# A nanobody interface on an HscB homolog

The binder covers a largely helical surface where acidic side chains lie beside hydrophobic residues and lysines. This surface belongs to a co-chaperone protein HscB homolog from Betaproteobacteria, and the binder is a 115-residue nanobody.

Target sequence: MEFFDIYEIEPSFSISESELKNKYLVLQKKYHPDRFAHSNIEQQKAALINSSLINDAYQVLKDDIKRAKYLLECNEIEITNHTNPEFLIKQMEYEEKIEDHRHDKSELISIQKELQEELEQYKVNLETDFNKKDFERASKQINEFIFIDKLHLKIKEKINQLD

Starting nanobody: QVQLVESGGALVQPGGSLRLSCAASGFTRGYAVMRWYRQAPGKEREWVAGMRRLIDSTSYEDSVKGRFTISRDDARNTVYLQMNSLKPEDTAVYYCNVRQRRDYWGQGTQVTVSS

This is the structural model for those sequences.
């Protein structure tokens, strides 16, 4: 898996964020375009391509959702939009609950706490699924995780607007 | 649009040397790892050597370690495999590979080690 190979990190859903960041900083320093400012045009172009590749890999690996999607993609698992009917109901109930309490900061904070707890549970479930190489189950969990993450961002924004 | 082209395969005597080239083109976002594989007649394709380009790390299959050396020329976008002390069991079609979202392979180059 190319992005993990860039950083010499074992492919996994759970990785050391400090190890990744340290390796990223080393490679960024080595290939930063400023180090090639007095080089010929082809060395400058190569530095930009290399720095971009390092940055692209970092942006994918540092984010739990992007890293999970990348692992599925590398294992030839297509993430489909098929939806668990029970999750569709839960999705609609959360959306209605947030809208009904859009002016009630105390209730929105309570909902936000529920969503944060669900996000942590999805991370635990994804770690288990990837460790067992249950990519079909991981694919379904990641779709739900993405939706709950979107709700968490939406409610954070609504709470900020009430301040 | 992505293309890998191997060259340098030949007939050589046991104990001889050969340098293979893999020219890469069409990787507009770059690539991080170039690998050499080989396939003898009637056998599965097997890994031989690899290079993690950005950290300058190389690795080798045990049977070629000390005899084969992987290197690169970034200006020519080319990776080399220097093969020394060649043996008849090194006879194979040699392929270069880049793995991203999918595997990219060259067409292969034939190496034959025979008296």
């Amino acid at each position: 898996m190319e992005f993990f190979d860039i950083y010499e990190i074992e492919p996994s859903f759970s990785i050391s964020e400090s190890e990744l960041k340290n390796k990223y900083l080393v490679l960024q320093k080595k290939y930063h375009p400023d180090r090639f400012a007095h080089s010929n045009i082809e060395q400058q172009k190569a530095a930009l391509i290399n720095s971009s590749l390092i940055n692209d890999a970092y942006q994918v690996l540092k984010d739990d959702i992007k890293r999970a999607k990348y692992l599925l993609e590398c294992n030839e698992i297509e993430i489909t939009n098929h939806t668990n009917p029970e999750f569709l109901i839960k999705q609609m109930e959360y959306e209605e609950k947030i809208e009904d309490h859009r002016h009630d900061k105390s209730e929105l904070i309570s909902i936000q706490k529920e969503l944060q707890e669900e996000l942590e549970q999805y991370k635990v479930n994804l770690e288990t699924d990837f460790n067992k190489k249950d990519f079909e189950r991981a694919s379904k969990q990641i779709n739900e995780f993405i939706f709950i993450d979107k709700l968490h961002l939406k409610i954070k924004e609504k709470i900020n607007q009430l301040d | 649009q992505v293309q890998l082209v191997e060259s340098g395969g030949a007939l050589v005597q046991p104990g001889g040397s050969l340098r293979l080239s893999c020219a890469a083109s069409g990787f507009t976002r770059g690539y991080a790892v170039m690998r050499w594989y080989r396939q003898a007649p009637g056998k599965e394709r097997e890994w031989v050597a690899g290079m993690r380009r950005l950290i300058d790390s190389t690795s080798y299959e045990d049977s070629v370690k000390g005899r084969f050396t992987i290197s690169r020329d970034d200006a020519r976008n080319t990776v080399y495999l220097q093969m020394n002390s060649l043996k008849p069991e090194d006879t194979a079609v040699y392929y270069c590979n880049v793995r991203q979202r999918r595997d990219y392979w060259g067409q292969g180059t034939q190496v034959t080690v025979s008296s």

Numbering is sequential along each chain and follows no antibody scheme. All structures, and all gains, losses and neutral effects, are computed rather than measured. Each step edits the parent, meaning the best design so far.

Initially, Arg29 and Arg35 of the binder's first loop, CDR1, form salt bridges with target Asp56 and Asp5. In CDR2, Leu54 rests against target Ile6, Tyr31, Asn50 and Ile54, while binder Asp56 pairs with target Lys30. CDR3 reaches target Glu2 and Glu73.

## CDR1 and the acidic patch

Step 1 introduces glycine in place of Ala32, serine in place of Arg35 and isoleucine in place of Arg99. Benchmarked against the parent, the variant ranks lower for predicted binding. In the parent, Ala32 contacts target Glu2 and Ile6, Arg35 pairs with target Asp5, and Arg99 only grazes Glu2. The variant cannot be placed reliably. Lost packing or charge pairing may be responsible, but the edits are not separated.

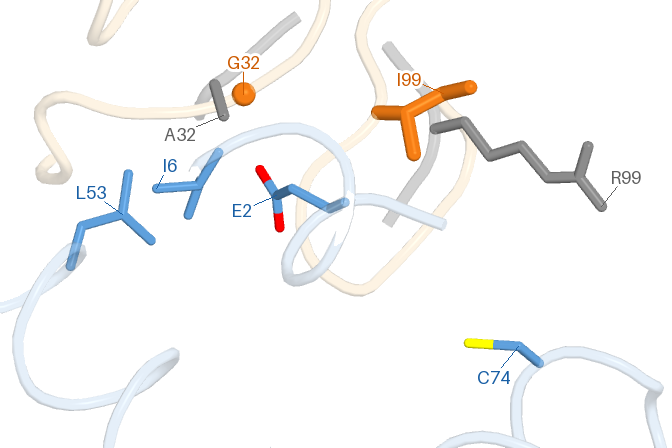
Glycine in place of Ala32 and isoleucine in place of Arg99 are overlaid on the parent's pose, with old side chains gray, new ones orange, and target Glu2, Ile6, Leu53 and Cys74 blue. These views use one predicted model apiece and draw its polar contacts as dashes; the text goes by what most predictions agree on, which may be fewer bonds.

In step 2, alanine in place of Arg29 is predicted to reduce affinity compared with the parent. The new pose is uncertain, but a methyl group cannot reproduce the salt bridge to target Asp56, which plausibly explains the loss.

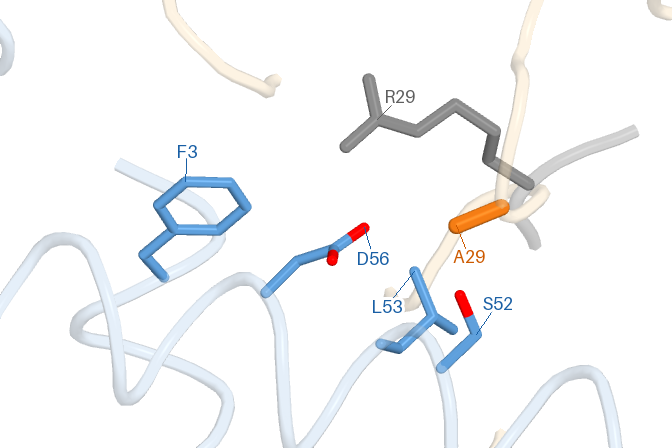
Alanine in place of Arg29, with target Phe3, Leu53 and Asp56.

Step 3, valine in place of binder Tyr31, is computationally classed as affinity-reducing. The tyrosine only brushes target Glu2 and Leu53, and the variant has no dependable pose, so contacts do not explain the result.

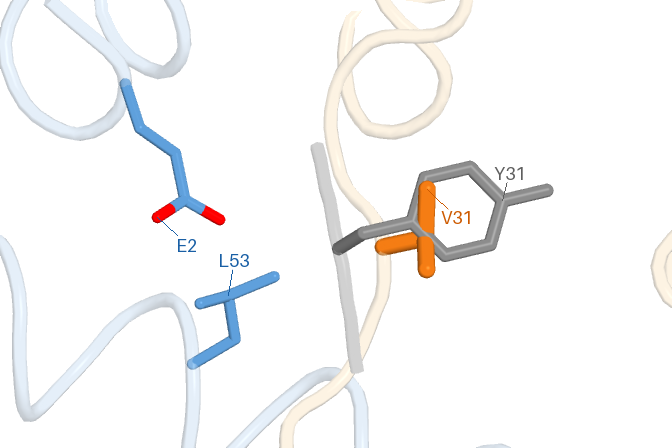
Valine in place of binder Tyr31, with target Glu2 and Leu53.

## CDR2 and its neighboring loops

In step 4, tryptophan in place of Ile55 makes a better predicted binder than the parent. Isoleucine lies against target Glu8 and Leu27. Tryptophan keeps both, adds target Lys23 and Val26, and hydrogen-bonds to the backbone of target Ile6. The indole probably suits this site because it combines a broad nonpolar face with an NH donor. Although binder Val33 and Arg52 lose contacts with target Asp5, the edit is carried forward.

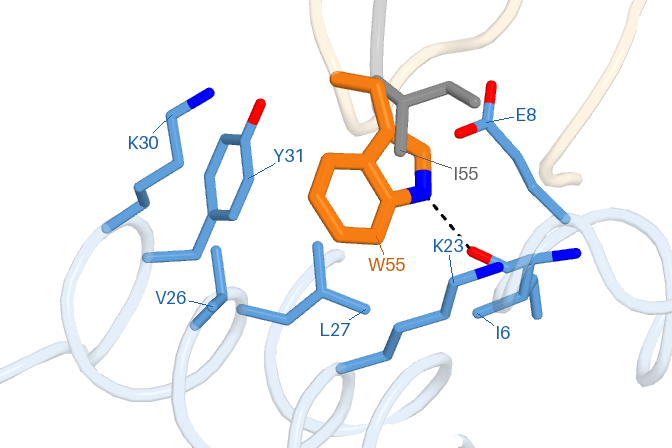
Tryptophan in place of Ile55, with target Ile6, Glu8, Lys23, Val26 and Leu27.

Step 5 examines phenylalanine in place of binder Tyr31, phenylalanine in place of Ala32 and leucine in place of Arg53. The prediction is much weaker binding. In the parent, Ala32 fits against target Glu2 and Ile6, and Arg53 hydrogen-bonds to target Asn50. A ring at position 32 might crowd the interface, but with combined edits and an unresolved pose this remains conjecture.

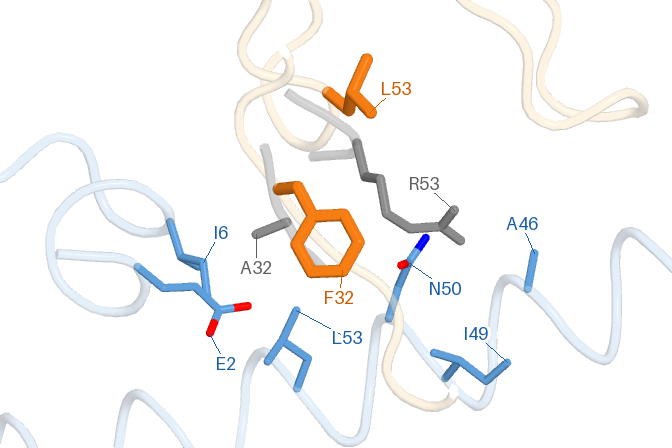
Phenylalanine in place of Ala32 and leucine in place of Arg53, with target Glu2, Ile6 and Asn50.

Step 6 combines leucine in place of Val33, asparagine in place of Arg52 and serine in place of Arg99. Against the parent, the variant ranks higher for predicted binding. Leucine packs against target Glu2 and Asp5, where valine hardly reaches Asp5. Asparagine trades a salt bridge with target Glu8 for hydrogen bonds to that residue and to the backbone of target Asp5 and Ile6. Position 99 stays peripheral.

Elsewhere, binder Arg53 gains a backbone hydrogen bond to target Tyr31, while binder Arg29 and Ala32 release target Asp56 and Glu2, respectively. The shorter amide may let CDR2 sit more closely, though no edit can be credited alone. All three are carried forward.

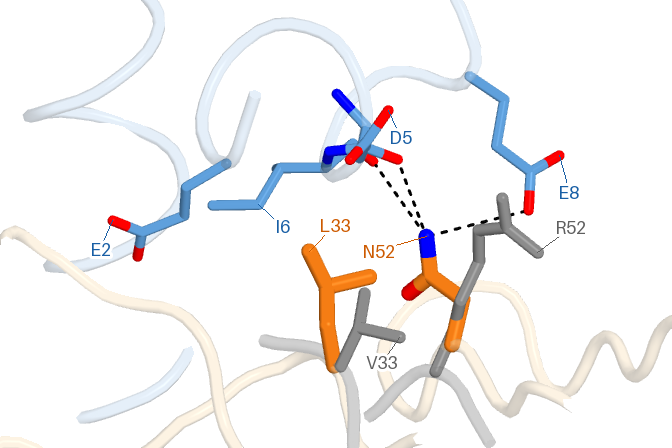
Asparagine in place of Arg52 and leucine in place of Val33, with target Glu2, Asp5, Ile6 and Glu8.

In step 7, serine in place of Asn52 is predicted to reduce affinity relative to the new parent. The hydrogen bonds to target Asp5, Ile6 and Glu8 give way to a faint contact with Glu8. Serine appears too short to span the groups that the amide links.

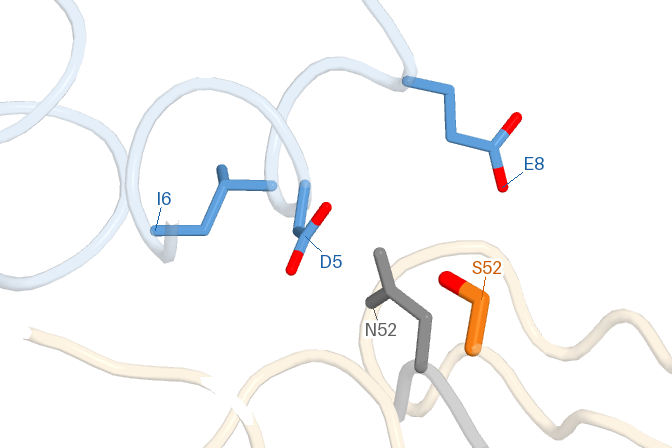
Serine in place of Asn52, with target Asp5, Ile6 and Glu8.

## Around target Asp5 and Ile6

Step 8, tyrosine in place of Ala32, is classed by prediction as strongly affinity-reducing. Alanine sits against target Ile6, whereas tyrosine makes no consistent target contact. The site seems to have room for a methyl group but not an aromatic ring.

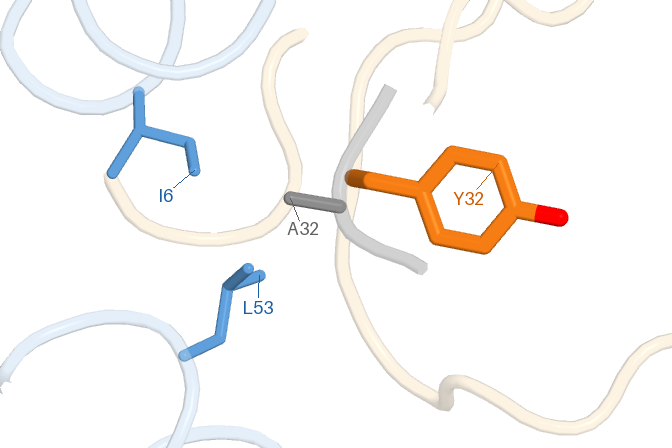
Tyrosine in place of Ala32, with target Ile6 and Leu53.

In step 9, glutamate in place of Arg35 makes a far poorer predicted binder than the parent. Arginine forms a salt bridge with target Asp5. No trustworthy pose emerges for the variant, but a carboxylate here would probably turn attraction into repulsion.

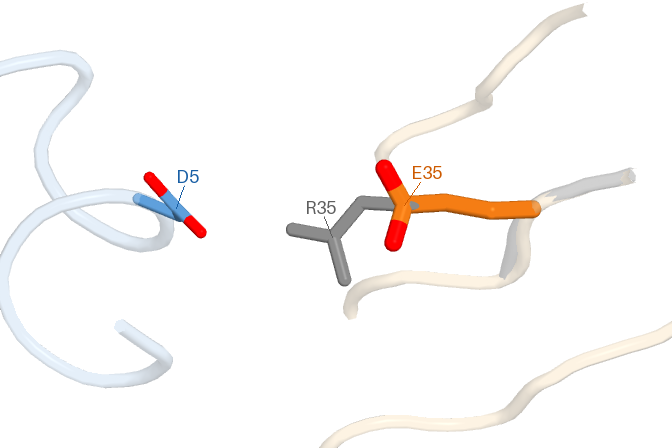
Glutamate in place of Arg35, overlaid on the parent's pose beside target Asp5.

Step 10 examines arginine in place of Leu33, and predicted binding is about unchanged. Packing against target Glu2 and Asp5 is exchanged for a salt bridge with Asp5, and binder Arg53 regains its hydrogen bond to target Asn50. Gains and losses apparently balance, and the parent keeps leucine.

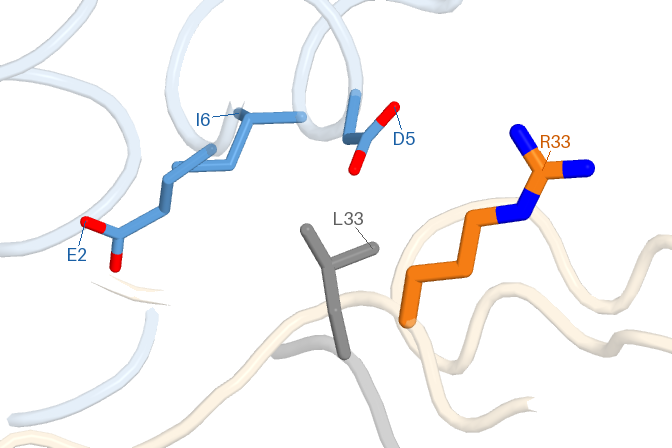
Arginine in place of Leu33, with target Glu2, Asp5 and Ile6.

## The center and rim of the interface

Step 11 introduces asparagine in place of Trp55, glutamine in place of binder Asp56 and tyrosine in place of Gln100. Benchmarked against the parent, the variant ranks far lower for predicted binding. The edits remove the indole covering target Lys23, Val26 and Leu27, the charge paired with target Lys30, and the glutamine touching target Glu2. Any of these could contribute, and the variant's placement is uncertain.

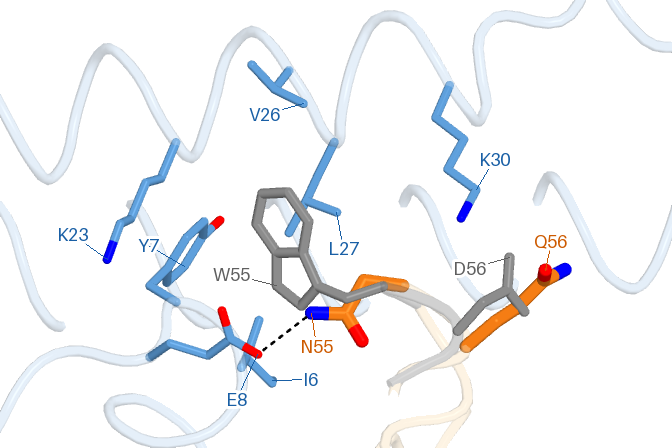
Asparagine in place of Trp55 and glutamine in place of binder Asp56, with target Lys23, Val26, Leu27 and Lys30.

In step 12, proline in place of Leu33 is predicted to reduce affinity greatly. Leucine's packing against target Glu2 and Asp5 disappears, with no stable contact replacing it. Proline also restricts the backbone and lacks an amide hydrogen, so it may distort CDR1.

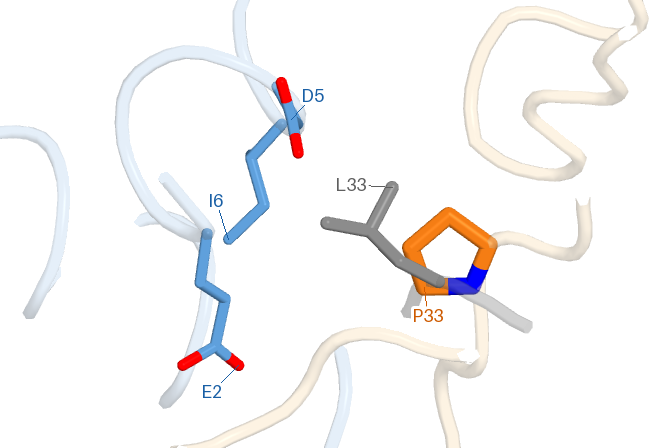
Proline in place of Leu33, with target Glu2, Asp5 and Ile6.

Step 13, threonine in place of Arg53, is computed to be roughly affinity-neutral. Both residues make a backbone hydrogen bond to target Tyr31, which presumably depends little on the side chain. Arginine is retained.

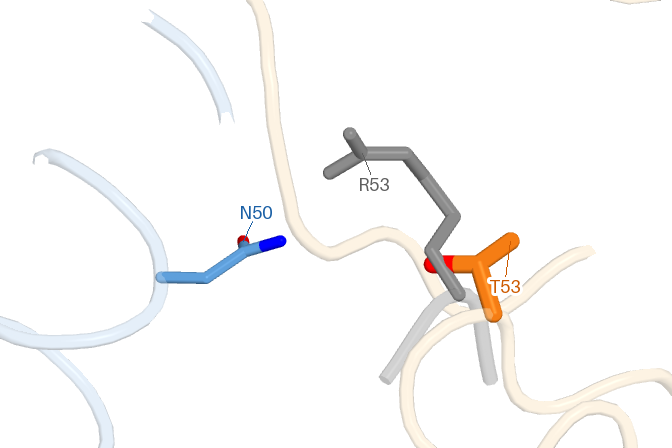
Threonine in place of Arg53, with target Asn50.

In step 14, methionine in place of Thr28, isoleucine in place of Ser57 and lysine in place of Gln100 make a much poorer predicted binder than the parent. Beforehand, Thr28 skims target Ile49, Ser57 hydrogen-bonds to target Glu8, and Gln100 lies against target Glu2. Isoleucine cannot supply serine's hydroxyl, which is one possible cause, but the pose is unreliable and no edit is isolated.

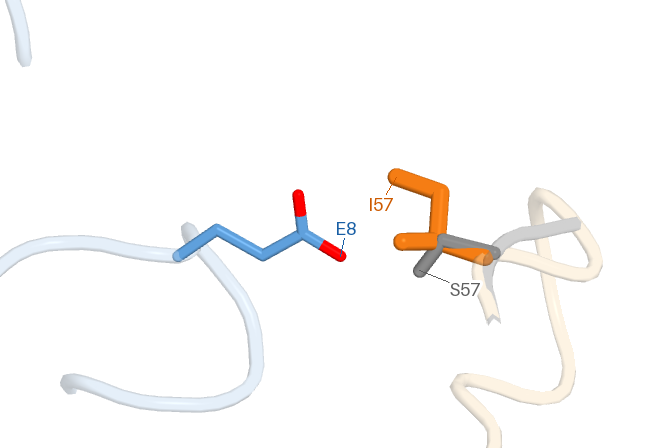
Isoleucine in place of Ser57, overlaid on the parent's pose beside target Glu8.

Step 15 examines arginine in place of Gly30, and the prediction is weaker binding. Glycine lightly touches target Ile49 and Leu53, and arginine only Leu53. These marginal contacts explain little, though the loop may need glycine's flexibility.

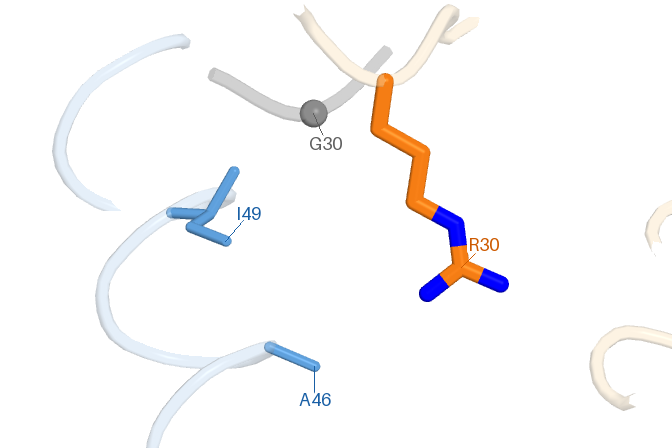
Arginine in place of Gly30, with target Ala46 and Ile49.

Step 16 puts tryptophan in place of Leu33. Against the parent, the variant ranks higher for predicted binding. Packing shifts from target Glu2 and Asp5 to Asp5 and Glu8, and a hydrogen bond forms to the Asp5 backbone. Leucine offers packing and arginine a polar link, so tryptophan may benefit from supplying both. The edit is carried forward.

Binder Arg101 loses a backbone hydrogen bond to target Glu2 here, as it does in steps 7, 10, 12 and 15, so that bond does not track the outcome.

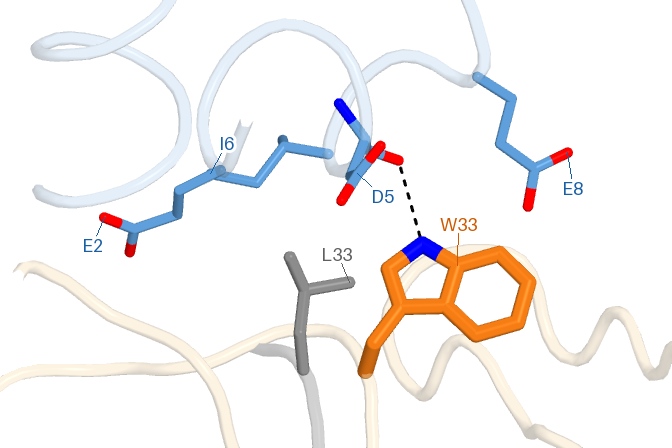
Tryptophan in place of Leu33, with target Glu2, Asp5, Ile6 and Glu8.

In step 17, glutamine in place of Arg53 is predicted to roughly preserve the parent's affinity. The backbone hydrogen bond to target Tyr31 persists, as with threonine, again suggesting a tolerant position. The parent is unchanged.

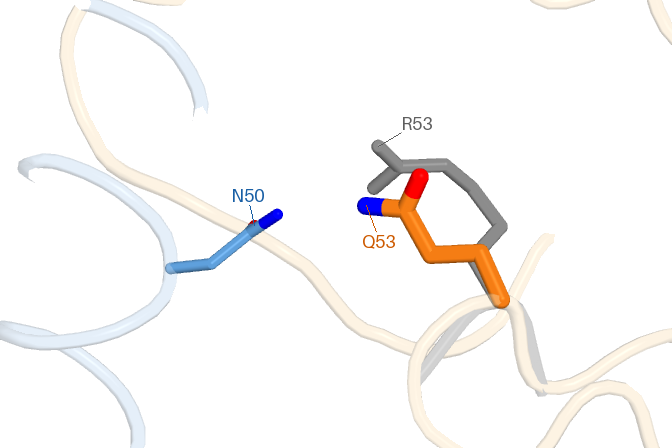
Glutamine in place of Arg53, with target Asn50.

Step 18 combines histidine in place of binder Tyr31, glycine in place of Arg53 and methionine in place of Ser57, and its computed class is strongly affinity-reducing. In the parent, these positions respectively graze target Leu53, make a backbone hydrogen bond to target Tyr31 and hydrogen-bond to target Glu8. Methionine lacks the hydroxyl and glycine may loosen CDR2, but neither is tested alone and the variant has no well-defined pose.

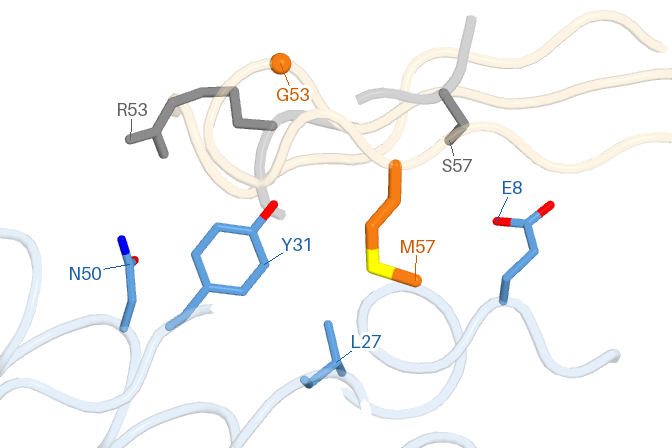
Methionine in place of Ser57 and glycine in place of Arg53, with target Glu8, Leu27, Tyr31 and Asn50.

## The interface as a whole

The best design comes from step 16 and ranks far above the start for predicted binding, with a confidently modelled interface. It carries tryptophan in place of Val33, asparagine in place of Arg52, tryptophan in place of Ile55 and serine in place of Arg99.

Final nanobody: QVQLVESGGALVQPGGSLRLSCAASGFTRGYAWMRWYRQAPGKEREWVAGMNRLWDSTSYEDSVKGRFTISRDDARNTVYLQMNSLKPEDTAVYYCNVSQRRDYWGQGTQVTVSS

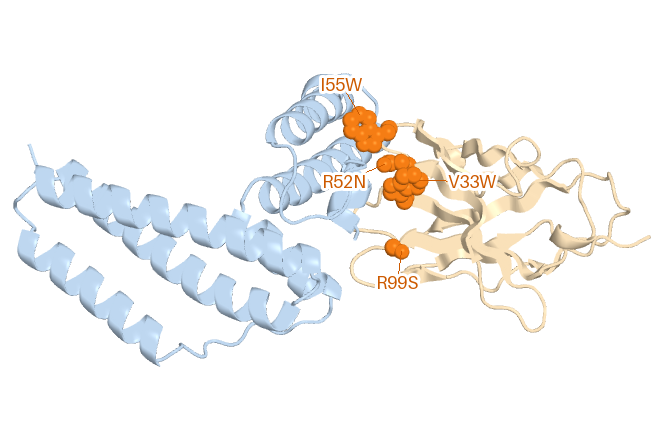
The whole final complex, with the target pale blue, the binder pale orange and side chains that differ from the start as orange spheres.

The predictions favor a binder whose CDR1 and CDR2 engage both backbone and side chains from target Asp5 to Glu8 and cover the nearby helix. Tryptophans at binder positions 33 and 55 each combine packing with a hydrogen bond to the target backbone. An amide at 52 links that backbone to target Glu8, which also bonds to binder Ser57. Around this core, binder Arg35 pairs with target Asp5, binder Arg29 now with target Glu2, and binder Asp56 with target Lys30. Binder Leu54, never edited, lies against target Tyr31 and Asn50.

The predictions also favor keeping binder Gly30, Tyr31 and the small Ala32, while position 53 accepts arginine, threonine or glutamine. They disfavor an aromatic ring at 32, proline at 33, an acid at 35, and shortening Arg29 to alanine or Asn52 to serine. Larger nonpolar residues at 57 also appear unfavorable, although that evidence comes only from combined edits.